# Editing a minibinder against a Vibrio HPt domain

The target was an HPt domain-containing protein from Vibrio.

Target sequence: MIDFSPFFKELDNNSESIQLVLEAFLEEYRDCQRTINQLYKEQNWPQLFMLAHSLKGILTSFGETEVSALLTNIETQSRVNGPVNEVDINEICQLMPLVEFQVKRELDKSIDSPEQCE

Starting minibinder: SETERIKEKLLQLIEFVMEYSDSDDMREILKRLYDIAKKNDLSAKVLRFMRRFLVSINGNNEYVIKFLKKFFDE

Computed backbone of the complex, before any changes:
């Protein structure tokens, strides 16, 4: 489970800013595990590095730690032109839909109760 | 002021990203982001976060990377 509290503080608890950032994340990265897997299969380490670096930066800002750690491994291995650990790729592909679900759920909370916390 | 300078550079970045976005939904999100950045008294901290975020979500976009290199090298 992602703890979004530090993310909210970075945006001064501005609900509109939070909402837009989460919406932009979902628009850009939904189903990105398919792209990650494709880049791995193609051994396209430069593009896999760029994606892993970018996604990790965003997930850490959300307070996500599990996929972020796997992306750190991917980033390090891709930077030196592989090989990338397939176990890490498979775990990212399994976990990313759960991350997307948690972001969607957080976005829905923001829309339903923009002025209130739990 | 430093906050106004960050704000102006952020607004320019948003406009550029909108121009090269392939997604109508993303362009609409970016238009809303532009409006709150322009209208609201967002802190320098929030404005820097937004800039960093936009750079991150465009990390695989060659045109955005080229823009950032030129824009911030000047």
């Amino acid at each position: 489970m992602i703890d979004f509290s530090p993310f909210f503080k970075e945006l001064d608890n501005n609900s509109e800013s939070i909402q837009l950032v989460l919406e932009a994340f979902l628009e850009e990265y939904r189903d990105c595990q398919r792209t990650i897997n494709q880049l791995y299969k193609e051994q396209n380490w430069p593009q896999l590095f760029m994606l892993a670096h970018s996604l990790k930066g965003i997930l850490t800002s959300f307070g996500e730690t599990e996929v972020s750690a796997l992306l750190t491994n991917i980033e390090t291995q891709s930077r030196v032109n592989g090989p990338v650990n397939e176990v890490d790729i498979n775990e990212i592909c399994q976990l990313m839909p759960l991350v997307e679900f948690q972001v969607k759920r957080e976005l829905d909370k923001s829309i339903d109760s923009p002025e209130q916390c739990e | 002021s430093e906050t106004e300078r960050i704000k102006e550079k952020l607004l320019q970045l948003i406009e550029f990203v909108m121009e090269y976005s392939d997604s109508d939904d993303m362009r609409e999100i970016l238009k809303r982001l532009y409006d709150i950045a322009k209208k609201n008294d967002l802190s320098a901290k929030v404005l820097r976060f937004m800039r960093r975020f936009l750079v991150s979500i465009n990390g695989n976009n060659e045109y955005v990377i080229k823009f950032l290199k030129k824009f911030f090298d000047e």

All structures and changes in binding described here were predicted, not measured.

## 1. L42Q

The L42Q variant was predicted to bind far less strongly than the starting design, which remained the incumbent. Leu42, in a binder loop, had only grazed the target's Asn14 and Ser17, yet with glutamine no reliable binding pose emerged. Such light contacts did not explain so large a loss.

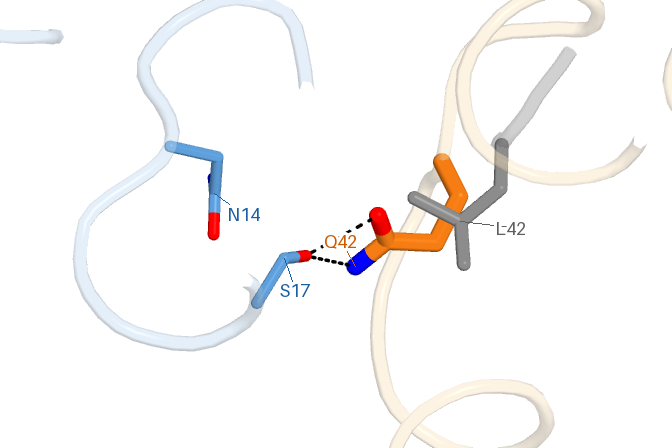
L42Q near target Asn14 and Ser17, with the old side chain in gray, the new one in orange and target residues in blue. The close-ups each come from a single predicted structure, whose polar contacts are dashed; some don't hold up in repeat predictions, and the text doesn't count them.

## 2. F53H

With F53H, the binder was expected to bind much less avidly. Phe53, on its third helix, had rested against the target's Val21, Ala24 and Ile58. The candidate could not be placed with confidence, probably because histidine's smaller, polar ring suited this hydrophobic patch poorly.

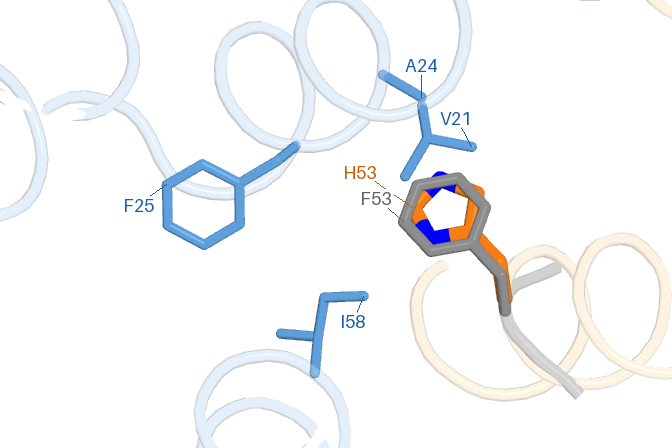
F53H beside target Val21, Ala24, Phe25 and Ile58.

## 3. L33Y

For L33Y, the prediction was looser binding. Leu33, on the binder's second helix, had touched target Leu20, whereas tyrosine reached target Val21 instead. The binder's Met50 also lost contact with target Ser17, suggesting that the bulky ring disturbed the packing around it.

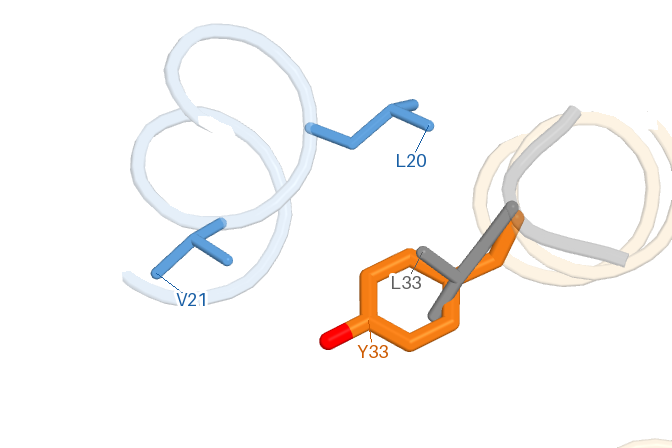
L33Y with target Leu20 and Val21.

## 4. S43G

S43G made the binder far less potent in its predicted binding. Ser43, in a binder loop, had formed a hydrogen bond to target Asp12, and the glycine candidate found no convincing pose. Glycine removes the hydroxyl and frees the backbone, and either effect may have mattered.

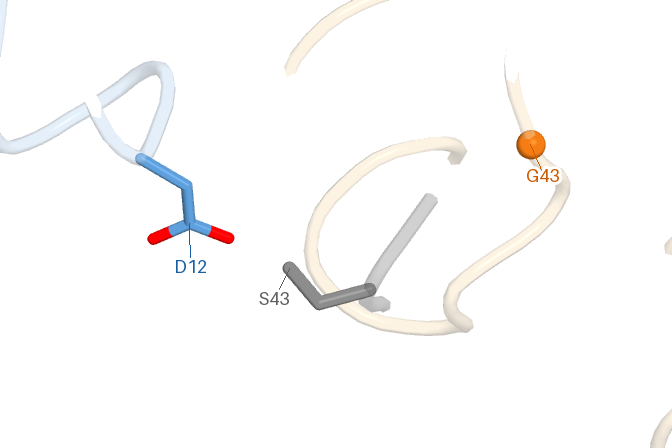
S43G near target Asp12, with the variant laid onto the incumbent's pose.

## 5. F53W

The F53W variant seemed, in the predictions, to bind less strongly than the incumbent. On the third helix, tryptophan kept phenylalanine's contacts with target Val21 and Ala24 but missed Ile58. Binder Lys45 also stopped packing against target Glu10, as did binder Phe49 against target Val21. The larger ring apparently fitted the patch less well.

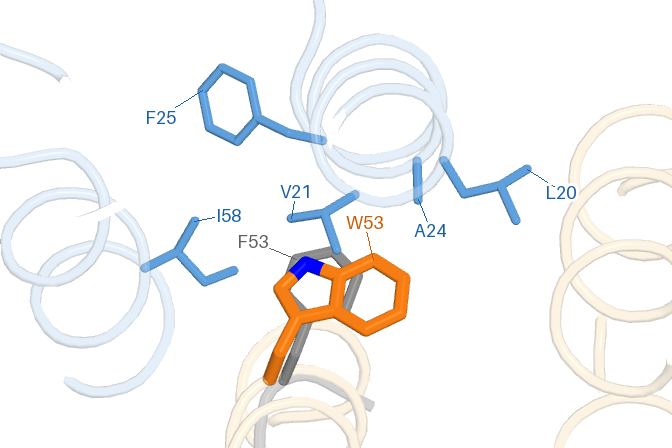
F53W among target Leu20, Val21, Ala24, Phe25 and Ile58.

## 6. I36H+K45W+V46D+M50L

With I36H+K45W+V46D+M50L, modelled binding was far weaker, and the binder adopted a different pose. Its Ile36, on the second helix, had touched target Glu16 and Leu20, and its Met50, on the third, had touched target Ser17. Neither replacement held a steady contact.

Also on the third helix, Lys45 had engaged target Lys9, Glu10 and Asp12, while Val46 had met target Leu11 and Asp12. Now Trp45 lay against the target's Glu28, Tyr29, Thr35 and Leu51, and Asp46 hydrogen-bonded to its Ser54. No single edit could be blamed for the move.

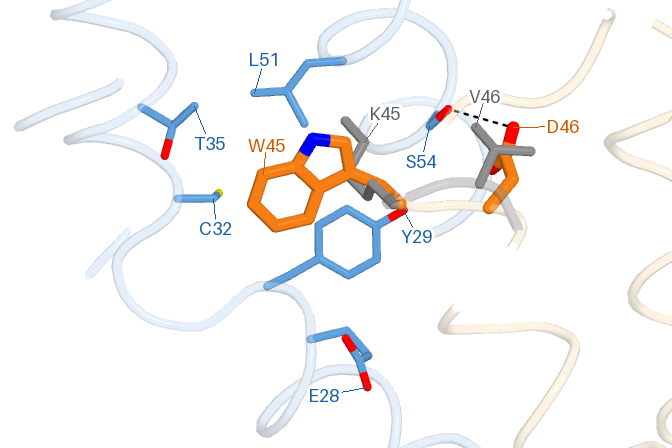
K45W+V46D near target Glu28, Tyr29, Thr35, Leu51 and Ser54, with the old binder laid onto the new pose.

## 7. K45Y

As for K45Y, computed binding was much looser. Lys45, on the binder's third helix, had done several jobs on the target: hydrogen-bonding to the Lys9 backbone, packing against Glu10 and forming a salt bridge with Asp12. Tyrosine gave no dependable pose, plausibly because it brought no positive charge to this acidic spot.

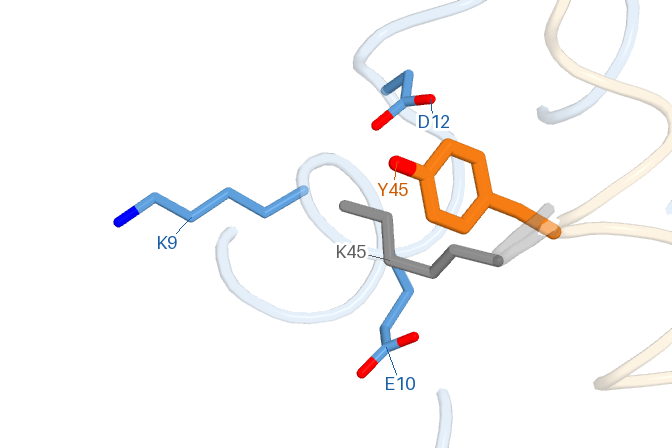
K45Y near target Lys9, Glu10 and Asp12, with the variant laid onto the incumbent's pose.

## 8. K45L

K45L was predicted to leave the binder far weaker than the incumbent, and its placement was uncertain. Leucine could mimic the hydrocarbon stem of this third-helix lysine, but not its bonds to target Asp12 and the Lys9 backbone. Together with the tyrosine result, this suggested that the charged tip was what counted.

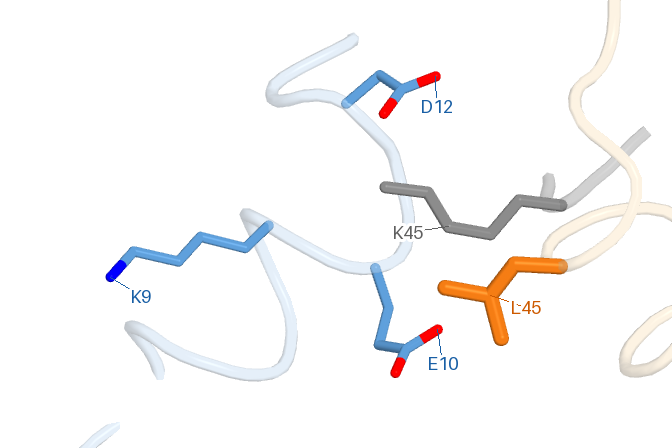
K45L near target Lys9, Glu10 and Asp12, with the variant laid onto the incumbent's pose.

## 9. I29A

The I29A variant was computed to bind far less strongly. Ile29, on the binder's second helix, had nestled against target Glu23, Ala24 and Glu27. With alanine no clear pose emerged, presumably because a lone methyl group could not fill that space.

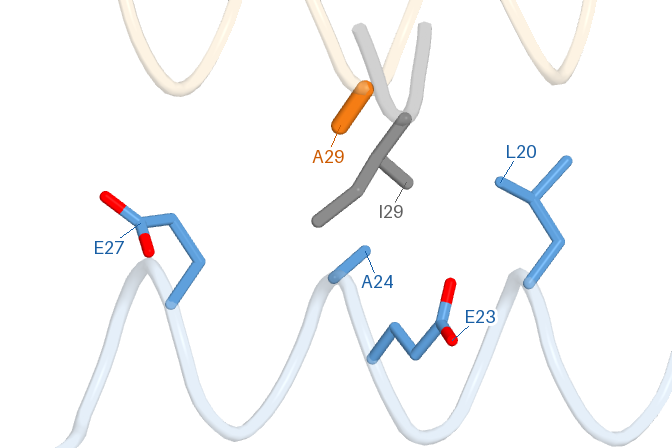
I29A facing target Leu20, Glu23, Ala24 and Glu27.

## 10. I57R

With I57R, the binder was expected to hold the target much less avidly. Its third-helix Ile57 had packed against target Glu28, Tyr29 and Ile58. Arginine might in principle have paired with the glutamate, but the candidate had no trustworthy pose. A long, charged side chain was probably a poor substitute for compact nonpolar packing.

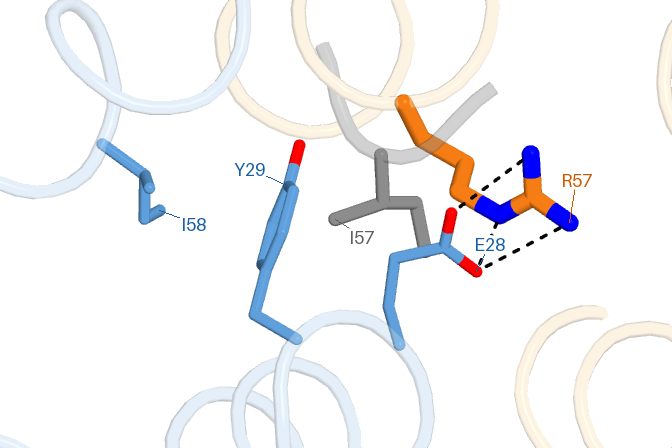
I57R beside target Glu28, Tyr29 and Ile58.

## 11. F49H

For F49H, predicted binding was far looser. Phe49, on the binder's third helix, had sat among the target's Phe7, Glu10, Leu11, Val21 and Ser61. Histidine left the pose unresolved, perhaps because burying its polar nitrogens in this largely hydrophobic site was costly. The starting design was still the incumbent.

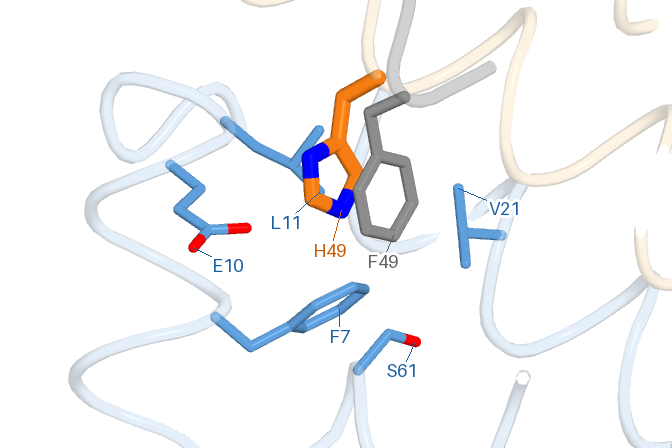
F49H among target Phe7, Glu10, Leu11, Val21 and Ser61.

## 12. L42M

L42M strengthened predicted binding, and this candidate became the incumbent. Where the loop's leucine had brushed target Asn14 and Ser17, methionine brushed only Ser17, and binder Ile57 lost its contact with target Tyr29. These contacts did not account for the gain, although the contrast with glutamine hinted at a preference for nonpolar side chains here.

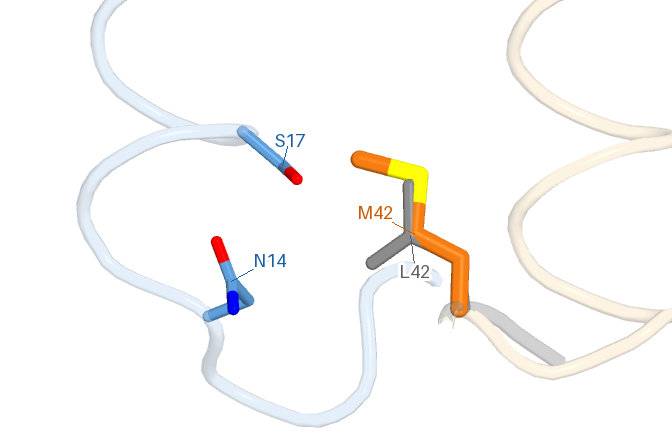
L42M near target Asn14 and Ser17.

## 13. S56L

The S56L variant was predicted to bind more strongly than the incumbent. This third-helix position kept its backbone hydrogen bond to target Ser54 and its contact with Ile58, while leucine also reached target Gly57. Glycine leaves an open spot on a helix surface, which the larger side chain probably covered well. S56L was carried forward alongside L42M.

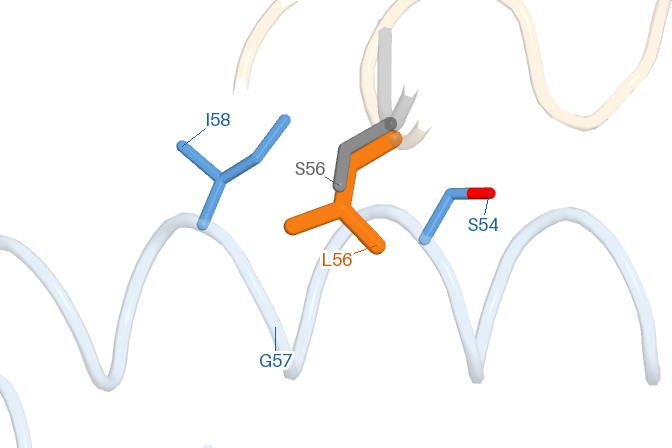
S56L against target Ser54, Gly57 and Ile58.

## 14. D25R+M42F+M50L+I65R

With D25R+M42F+M50L+I65R, the binder was expected to bind more avidly, and all four edits entered the incumbent. On the second helix, Asp25 had held a negative charge close to target Glu27; arginine turned that likely repulsion into a salt bridge. In the loop, Phe42 packed against target Asn14, where methionine had only skimmed Ser17.

On the third helix, Leu50 met target Leu11 in place of methionine's contacts with Ser17 and Val21. On the fourth, Arg65 lay against the target's own Met50, which isoleucine had scarcely reached. Elsewhere, binder Ile36 gained target Ser17, while binder Phe49 and Asn60 lost target Val21 and Met50, respectively. The charge reversal was an appealing explanation, but no edit was tested alone.

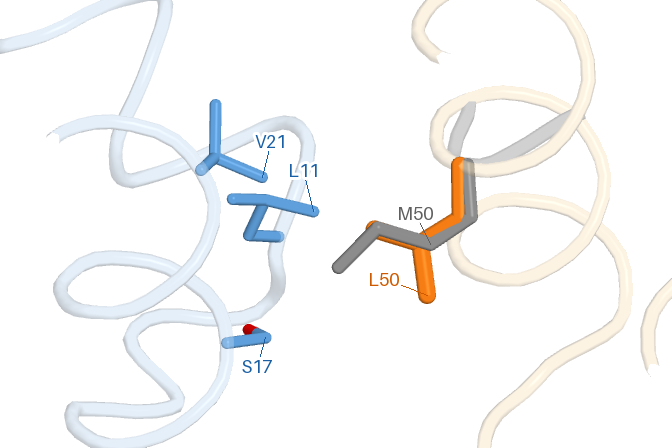
M50L with target Leu11, Ser17 and Val21.

## 15. I29H+S43G+L56V+R65K

As for I29H+S43G+L56V+R65K, modelled binding was much looser. On the second helix, His29 kept only target Leu20, giving up isoleucine's contacts with Glu23 and Ala24. The loop's Gly43 lost the hydrogen bond to target Asp12, and fourth-helix Lys65 let go of target Met50. Third-helix Val56 touched target Ser54 and Ile58 but lacked leucine's Gly57 contact and the backbone hydrogen bond.

Binder Ser23 also lost target Glu27, and binder Met26 lost target Ala24 and Glu27. A new salt bridge from binder Lys39 to target Glu16 and a hydrogen bond from binder Asn40 to target Asn14 evidently did not compensate. S43G had been harmful alone and may have contributed.

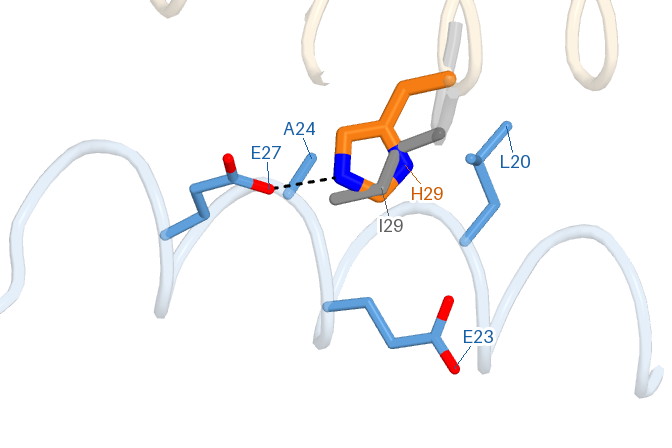
I29H facing target Leu20, Glu23, Ala24 and Glu27.

## 16. F49Y

F49Y left predicted binding about equal to the incumbent's, so Phe49 stayed. Tyrosine preserved this third-helix position's contacts with target Phe7, Glu10, Leu11 and Ser61, adding Val21 and a hydrogen bond to Ser61. Binder Leu50, however, lost target Leu11. That loss, or the cost of stripping water from the hydroxyl, may have offset the new bond.

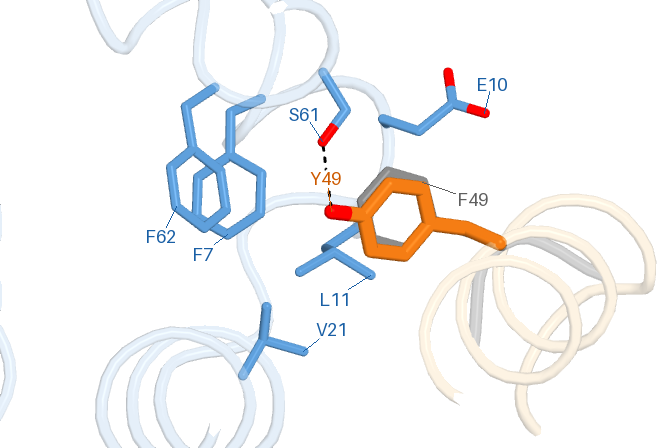
F49Y among target Phe7, Glu10, Leu11, Val21, Ser61 and Phe62.

## 17. I36H+K45Y+F53S+R65V

The I36H+K45Y+F53S+R65V variant was computed to bind far less strongly, and it had no credible pose. Second-helix Ile36 had covered target Glu16, Ser17 and Leu20, and fourth-helix Arg65 had touched target Met50. On the third helix, the edits removed Lys45's salt bridge to target Asp12 and Phe53's ring over target Val21, Ala24 and Ile58. Earlier single edits made those two positions likely contributors, though their shares were unknown.

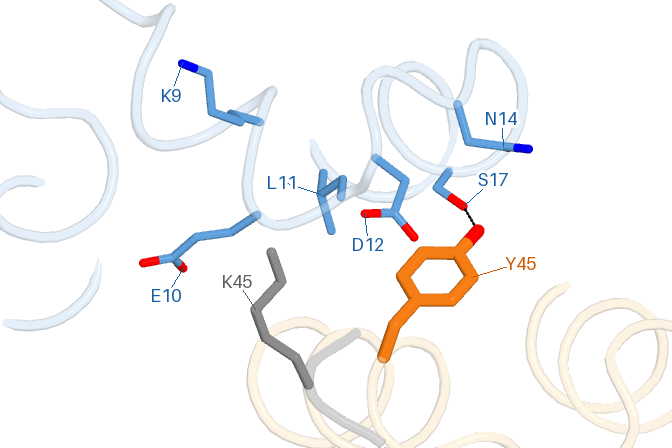
K45Y near target Lys9, Glu10, Leu11, Asp12, Asn14 and Ser17.

## 18. S23T

With S23T, the binder was predicted to bind much less avidly, and the incumbent stood. Ser23, in a binder loop, had hydrogen-bonded to target Glu27, whereas threonine made no lasting contact. Binder Leu56 gained a backbone hydrogen bond to target Tyr29, but binder Phe53 lost target Ile58. Threonine also has a hydroxyl, so its extra methyl may have upset the loop's geometry.

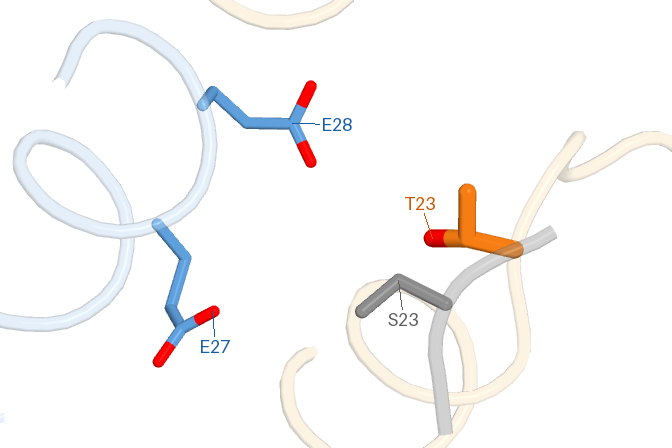
S23T near target Glu27 and Glu28.

## What the predictions favored

The best design was candidate 14, which carried D25R+L42F+M50L+S56L+I65R relative to the start. It was predicted to bind far better than the starting design, with a confidently modelled interface.

Final sequence: SETERIKEKLLQLIEFVMEYSDSDRMREILKRLYDIAKKNDFSAKVLRFLRRFLVLINGNNEYVRKFLKKFFDE

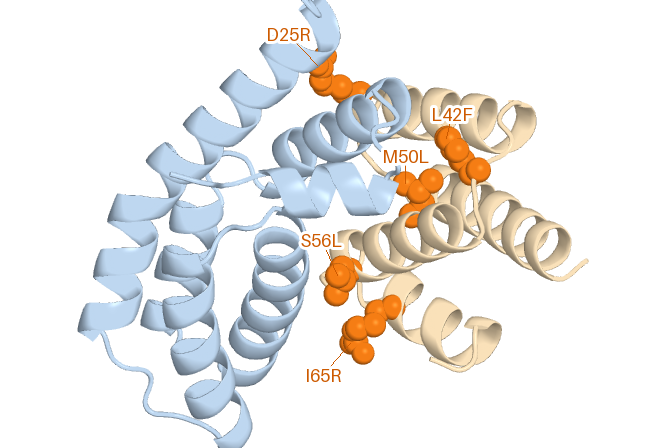
The final complex, with the target in pale blue, the binder in pale orange and side chains that differ from the start as orange spheres.

The predictions favored a hydrophobic center built from the binder's second and third helices. Phe49 covered target Phe7 and Leu11, and Phe53 covered target Val21, Ala24 and Ile58. Tyrosine was tolerated at binder position 49, while phenylalanine did best at 53. Aliphatic side chains surrounded these rings: binder Ile29, Leu33 and Ile36 around target Leu20, and binder Leu56 and Ile57 against target Ile58. Binder position 42 fared best when nonpolar.

Around that center, the predictions favored partners for the target's acidic residues. Binder Lys45 and Ser43 held target Asp12, while binder Ser23 and Arg25 held target Glu27, although Arg25 was only tested in a group. Binder Arg32 paired with target Glu23 but was never varied.

The changes to avoid, by these predictions, were putting polar or charged groups in the hydrophobic center, trimming the binder's Ile29, enlarging its residues 33 or 53, removing the charge of its Lys45, or replacing its loop serines 23 and 43.